Q: The target is a CinA family protein from an unclassified Microbacterium.

Target sequence: MDVTEKIGELATAAGIRVAAAESLTGGQVCTALGATPGASDWFAGGVVAYTIETKNLVLGVPEDIDPCSAECARTMAAGVRDALEVDAAVATTGVGGPDPQDGHAPGTVFIGWARGPHAGAREFSFEGDDPEQIVEATTHAALEMLAEVLDGASGVDDR

Starting minibinder sequence: GYDIKLLEETVIEKEDFTTILQYYEIDGNKNARIVIIVKPEEKEEIKKVLKELAEKGLALAKDIKENSPEPYVISLILGNNKEASKIKLN

The two are predicted to dock like this:
């Protein structure tokens, strides 16, 4: 089963809606979710926020935060959950390459999640410095994270 | 990998911002996105424009979802002039 179809089945079974917040992936997570048959029933949409000002004002990210960090990713996911009034969310931020950014190697990526009142993040280190490959890997990892959060397998169940 | 077909685009150009409303299909699924490009570069001007336009963008997204004859998935994309060239449909 394709991961996006799994997300749709899980969200529909739980009666919940989902959203995405994106930086380096530039809308590719939203595209994958939006392409899924029946997505309008469970996918509310997303926010693409490239600059720290946009992350701050729309998603509530602190202005002085390192955008390549777990806290940034976590706050982006919680922010889009709240802004779009959904039950679960995923967020992407990090260095797509080919050059390092602010001391972070290309492929250093954080994927944030939110489910109900809880939120967290996970760090990934993808190999290489090809922006297209890093963004593609990040998009896949974000979709897997969202599926895990909906399935309750990530240890972030409703306590 | 997706078949993306732009159906309609509306561009509203103002002194402090540009709003682009795009209706499109992704593999036959109806989607819309509201792209807001903020023109000021000073932090406090950016904040003022973004706060108002984010609220109006969310309200427009809700209106499209509730009142369109077809079920659209709606995304909100916000950036500044530096990021405008990175905004893509794919």
């Amino acid at each position: 089963m394709d991961v996006t179809e799994k997300i749709g089945e899980l969200a529909t079974a739980a009666g919940i809606r989902v959203a995405a917040a994106e930086s380096l992936t530039g809308g590719q997570v939203c595209t994958a979710l939006g392409a899924t048959p029946g997505a309008s029933d469970w996918f509310a949409g997303g926010v693409v926020a490239y600059t720290i000002e946009t992350k701050n004002l729309v998603l509530g990210v602190p202005e002085d935060i390192d955008p390549c960090s777990a806290e940034c990713a976590r706050t982006m996911a919680a922010g889009v959950r709240d802004a779009l009034e959904v039950d679960a969310a995923v967020a992407t931020t990090g260095v797509g390459g080919p050059d390092p950014q602010d001391g972070h190697a290309p492929g250093t990526v954080f994927i944030g999640w939110a489910r109900g009142p809880h939120a967290g993040a996970r760090e990934f280190s993808f190999e290489g410095d090809d922006p297209e490959q890093i963004v593609e890997a990040t998009t896949h990892a974000a979709l897997e994270m969202l599926a895990e959060v909906l399935d309750g397998a990530s240890g972030v169940d409703d306590r | 990998g997706y078949d993306i077909k732009l159906l309609e685009e509306t561009v509203i150009e103002k002194e402090d911002f540009t709003t682009i409303l795009q209706y499109y299909e992704i593999d036959g699924n109806k989607n819309a996105r509201i792209v807001i490009i903020v023109k000021p570069e000073e932090k406090e001007e950016i904040k003022k424009v973004l706060k108002e336009l984010a609220e109006k963008g969310l309200a427009l997204a809700k209106d499209i979802k509730e009142n369109s004859p077809e079920p659209y998935v709606i995304s909100l994309i916000l950036g500044n002039n530096k990021e405008a060239s990175k905004i893509k449909l794919n």

A: All structures here are modeled, and every effect on binding is a prediction, not a measurement.

Q: What does Tyr2Thr do, in the loop at the binder's N-terminus?

A: Predicted affinity falls. Tyr2 rests against target Thr31, Ala32 and Ala35, a helical patch that threonine may be too short to cover. The variant cannot be placed reliably, so its contacts are uncertain. The starting sequence remains the working design.

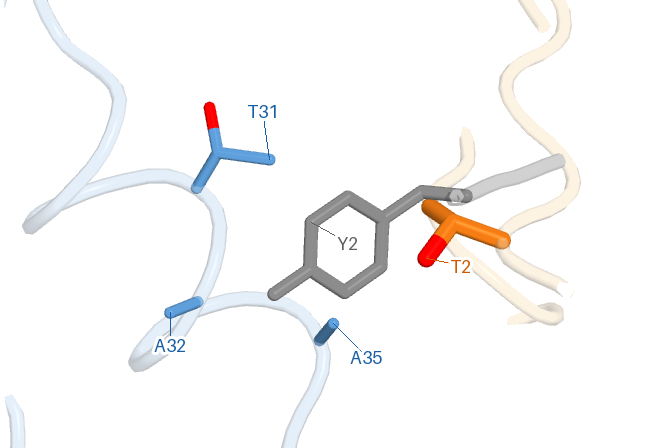
Tyr2Thr overlaid on the earlier pose, with the old side chain gray, the new one orange, and target Thr31, Ala32 and Ala35 blue. These views use one predicted model apiece and draw its polar contacts as dashes; the discussion ignores those that don't recur across predictions.

Q: And Ile26Leu, in the binder's second strand?

A: It brings a large predicted gain and enters the working design. Leucine keeps isoleucine's contacts with target Thr31 and Ala35 and adds Gly34, while binder Asp27 settles against target Ala35. Moving the side-chain branch outward may improve the fit in this setting.

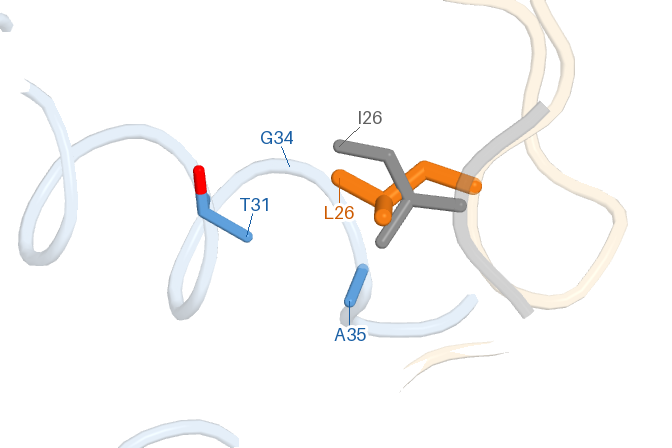
Ile26Leu beside target Thr31, Gly34 and Ala35.

Q: How does Pro71Gln fare, in a binder loop?

A: Predicted affinity falls sharply, so proline stays. It lies against target Ser40, and its rigid ring may shape the approach to the binder's fourth strand. The glutamine variant has no dependable binding position to compare.

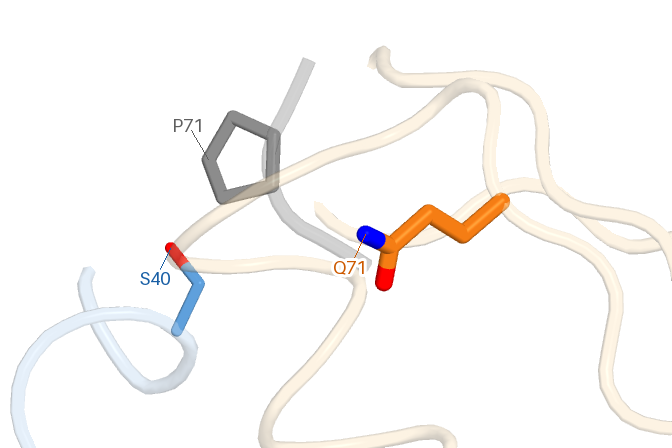
Pro71Gln overlaid on the earlier pose, near target Ser40.

Q: What about Lys51Ile, in the binder's first helix?

A: That is a large predicted loss. Lysine only grazes target Leu57, whereas isoleucine packs against it, and binder Asn29 adds hydrogen bonds to the target backbone at Gly34 and Thr36. These added contacts do not explain the loss. Lysine is kept.

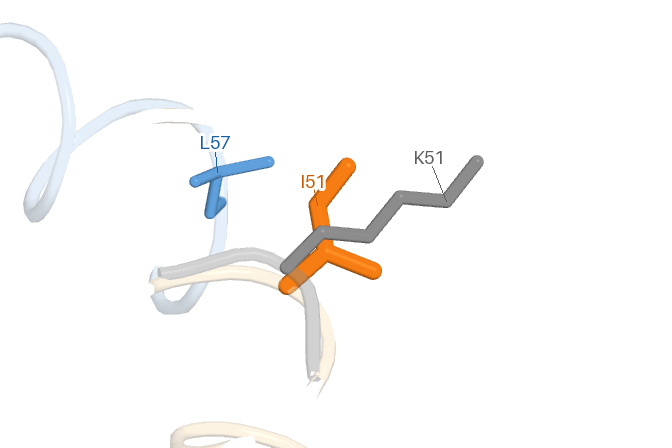
Lys51Ile next to target Leu57.

Q: What follows from Ile46Arg, in the same helix?

A: Predicted affinity rises sharply, and Arg46 joins Leu26 in the working design. Isoleucine sets a nonpolar group against target Glu53. Arginine forms a salt bridge with it, probably a better match for an acidic residue. Binder Lys47 also comes to rest against that glutamate.

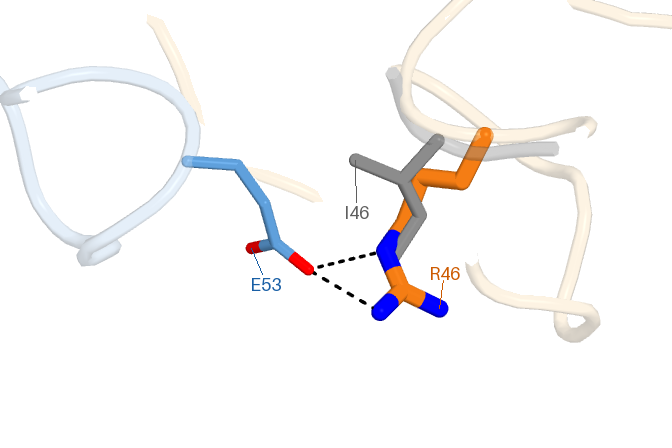
Ile46Arg with target Glu53.

Q: How does Ser75Leu do, in the binder's fourth strand?

A: It gives a predicted loss and is dropped. Serine scarcely reaches target Cys30 and Gly46, while leucine contacts both. Binder Asn29 gains hydrogen bonds, but the backbone hydrogen bond between binder Leu78 and target Tyr50 disappears. Leucine's bulk may disturb the pairing of this strand with the target's strand.

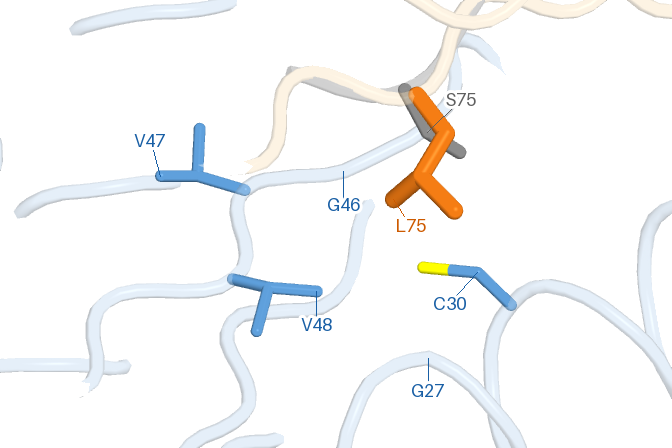
Ser75Leu among target Gly27, Cys30, Gly46, Val47 and Val48.

Q: And Leu50Phe, in the binder's first helix?

A: Predicted affinity falls steeply, so leucine remains. It nestles among target Glu53, Thr54 and Leu57, of which phenylalanine touches only Glu53. Despite some new contacts elsewhere, binder Lys47 leaves target Glu53 and binder Leu78 loses its backbone bond to target Tyr50. The ring seems to fit this helical surface poorly.

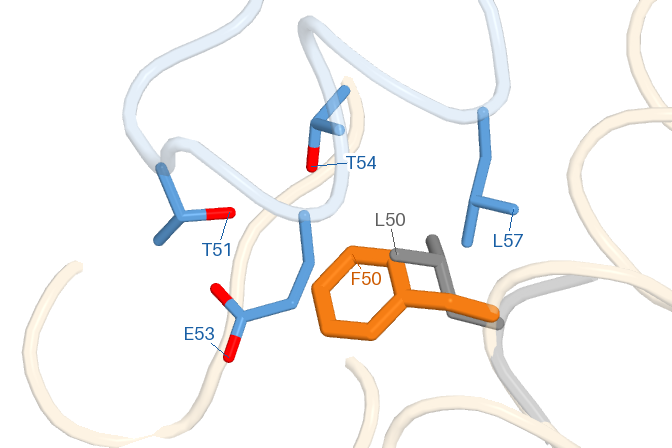
Leu50Phe with target Thr51, Glu53, Thr54 and Leu57.

Q: What happens with Asn29Leu, in the binder's third strand?

A: The predicted loss is large, and asparagine stays. Its amide donates a hydrogen bond to the backbone of target Ala35. Leucine touches target Ala35, Thr36 and Pro37 but cannot make that bond, and binder Asp27 loses its contact too. The exposed target backbone appears to prefer a polar partner.

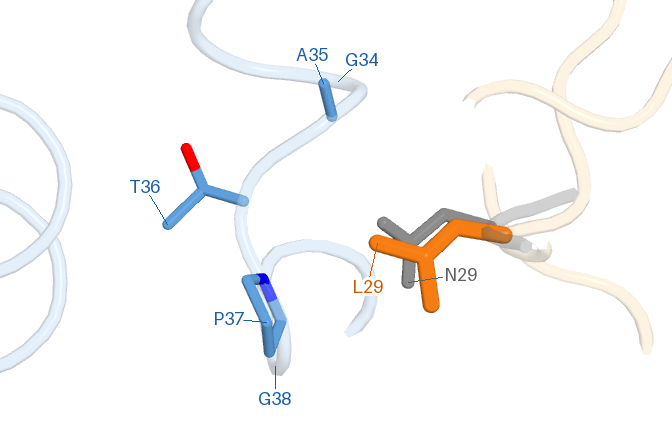
Asn29Leu along target Gly34 through Gly38.

Q: What does Ile74Leu do, in the binder's fourth strand?

A: Predicted affinity falls a long way, and isoleucine is retained. Both residues make the same backbone hydrogen bond with target Gly46, so the contacts offer no explanation. One possibility is that isoleucine, branched at its beta carbon, better supports the strand's shape.

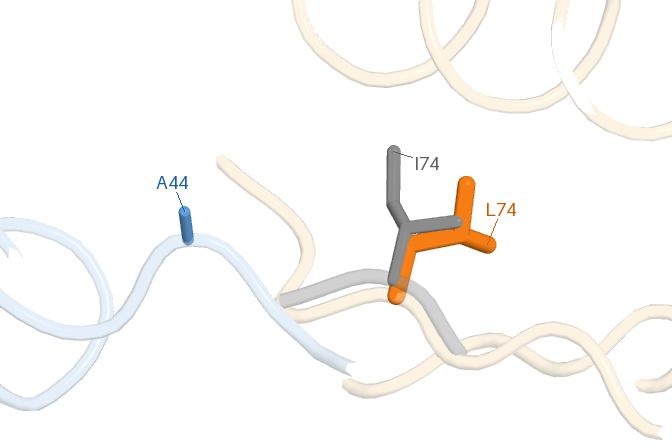
Ile74Leu near target Ala44.

Q: How about Lys47Arg, in the binder's first helix?

A: Predicted affinity is about the same. Arginine preserves lysine's contact with target Glu53 and salt bridge to Glu63, and also touches target Leu57 and hydrogen-bonds to Asn56. Binder Lys86 meets target Tyr50 as well. The extra contacts bring no clear benefit, so the working design keeps Lys47.

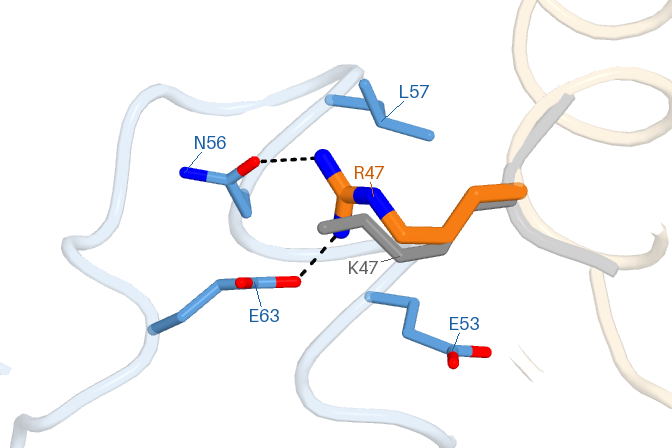
Lys47Arg with target Glu53, Asn56, Leu57 and Glu63.

Q: And Arg46Lys, at the neighboring binder position?

A: This trial ends in a predicted loss. Lysine still forms the salt bridge with target Glu53 and also lies against it, so charge is apparently only part of the story. Arginine's broad guanidinium group may engage the carboxylate better.

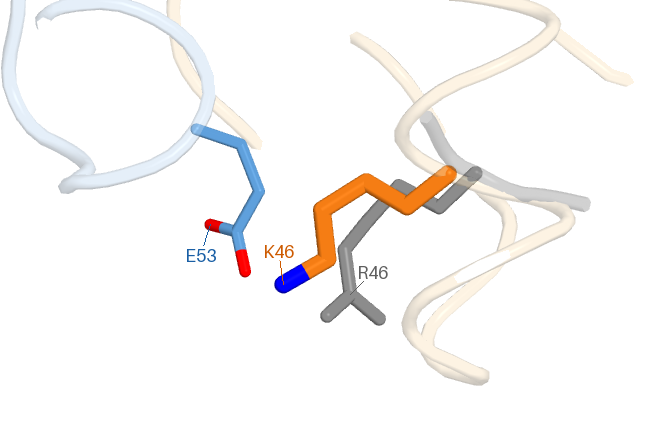
Arg46Lys beside target Glu53.

Q: What does Arg46Asn give?

A: Predicted affinity falls, leaving Arg46 in place. The salt bridge vanishes, and asparagine finds no lasting partner on the target. Binder Lys47 and Leu50 also lose touch with target Glu53. A short, neutral side chain probably lacks both the reach and the charge for this site.

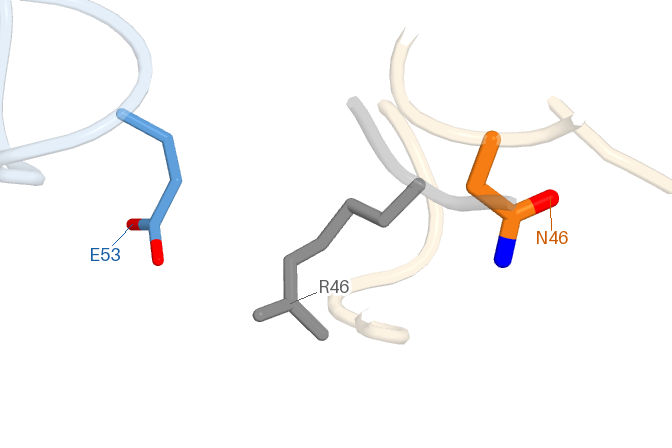
Arg46Asn beside target Glu53.

Q: How does Tyr2Lys fare, in the binder's N-terminal loop?

A: It is a predicted loss, so tyrosine stays. Lysine holds on to target Ala35 but gives up Thr31 and Ala32, and extra hydrogen bonds from binder Asn29 do not make up for it. Together with the threonine trial, this suggests that the patch favors a broad ring.

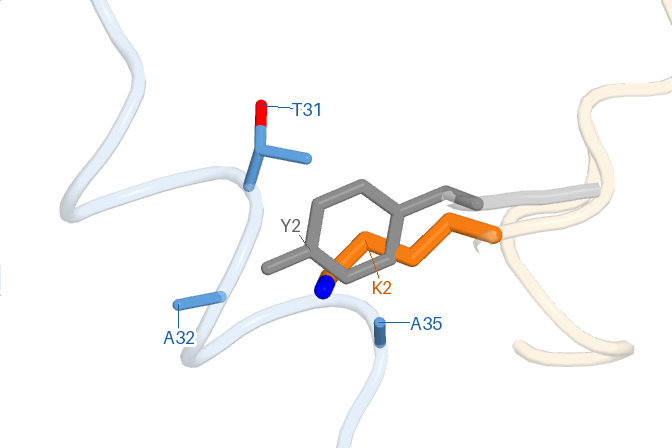
Tyr2Lys with target Thr31, Ala32 and Ala35.

Q: What about Leu26Ile, which restores the starting residue in the binder's second strand?

A: Predicted affinity is essentially unchanged, and Leu26 is kept. Isoleucine touches target Thr31 and Ala35 but not Gly34. Binder Asp27 leaves target Ala35, and binder Leu78 loses its backbone bond to target Tyr50. The contacts do not explain why leucine's large earlier advantage is absent. It may depend on the rest of the binder, which now carries Arg46.

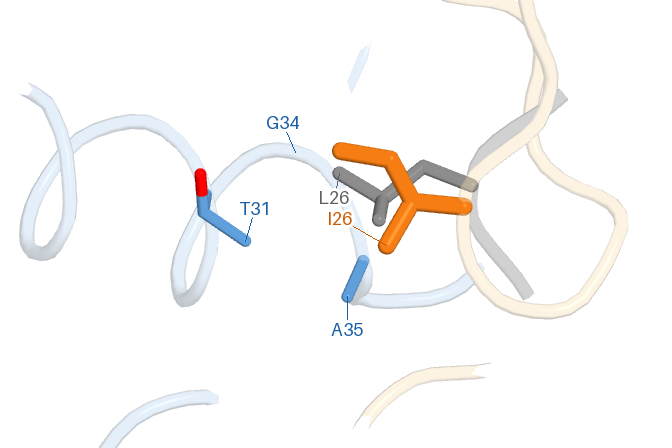
Leu26Ile beside target Thr31, Gly34 and Ala35.

Q: And Ser75Thr, in the binder's fourth strand?

A: Predicted affinity rises, and the working design takes this substitution. Threonine sits against target Cys30, which serine only brushes, and binder Ile77 gains contact with target Tyr50. Being small and well suited to strands, threonine may fill the space without the disturbance that leucine seems to cause.

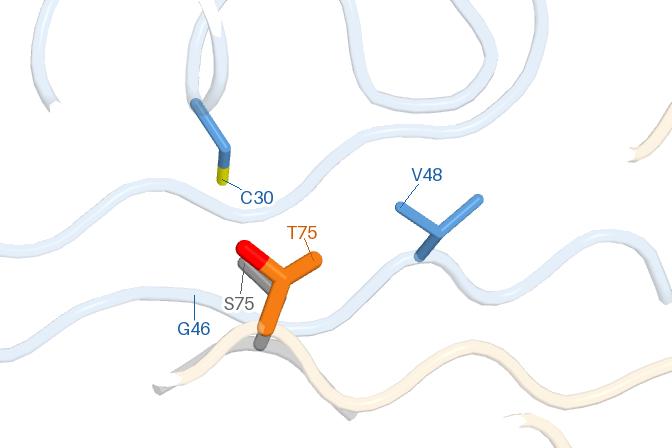
Ser75Thr with target Cys30, Gly46 and Val48.

Q: What does Asp27Phe do, in the loop after the binder's second strand?

A: It produces a large predicted loss and is not kept. Aspartate rests on target Ala35, whereas the phenylalanine variant's placement is too uncertain to assign contacts. A bulky nonpolar ring may suit this short loop poorly.

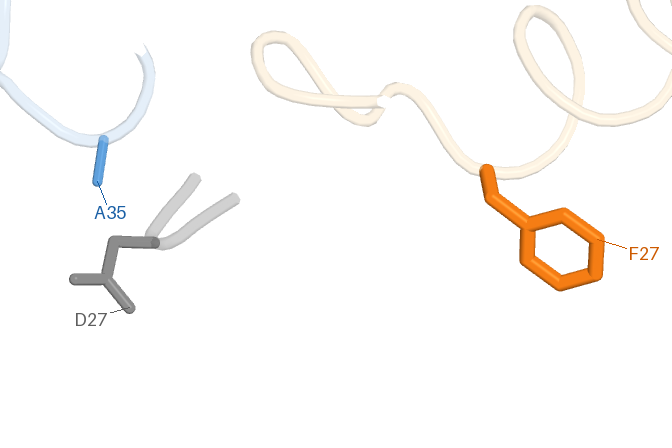
Asp27Phe overlaid on the earlier pose, near target Ala35.

Q: Which design comes out best overall?

A: The one carrying Ile26Leu + Ile46Arg + Ser75Thr, with a large predicted gain over the start and a confidently modeled interface.

Its sequence: GYDIKLLEETVIEKEDFTTILQYYELDGNKNARIVIIVKPEEKEERKKVLKELAEKGLALAKDIKENSPEPYVITLILGNNKEASKIKLN

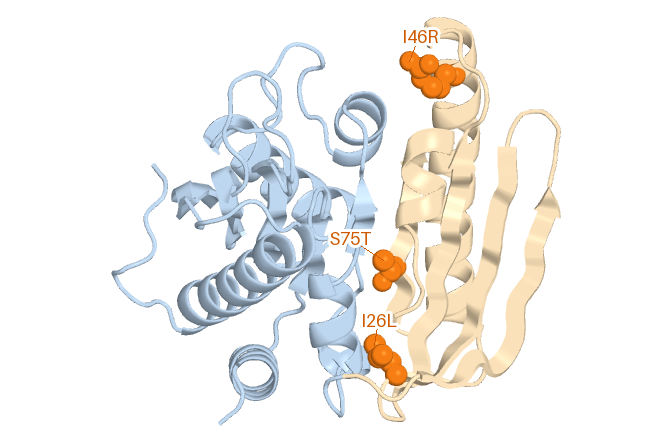
The whole final complex, with the target pale blue, the binder pale orange, and the side chains of Ile26Leu + Ile46Arg + Ser75Thr as orange spheres.

Q: So what does this target want from a binder?

A: The predictions favor a binder strand whose Ile74, Leu76 and Leu78 pair, backbone to backbone, with target Gly46, Val48 and Tyr50. Beta-branched residues do best at the strand positions tried, isoleucine at 74 and threonine at 75, with Pro71 in the preceding loop.

Around the target helix bearing Thr31 and Ala35, they favor a binder with aromatic Tyr2, hydrogen-bonding Asn29, small polar Asp27 and an aliphatic residue at 26, where leucine matches or beats isoleucine. Target Glu53 is best met by binder Arg46, and target Glu63 by either lysine or arginine at binder position 47. Beside them, binder Leu50 covers target Thr54 and Leu57.

On the binder, the predictions argue against phenylalanine at 27 or 50, leucine at 29, 74 or 75, isoleucine at 51, and the tested replacements for Tyr2, Arg46 and Pro71. They appear to reward matching shape and polarity more than simply adding contacts.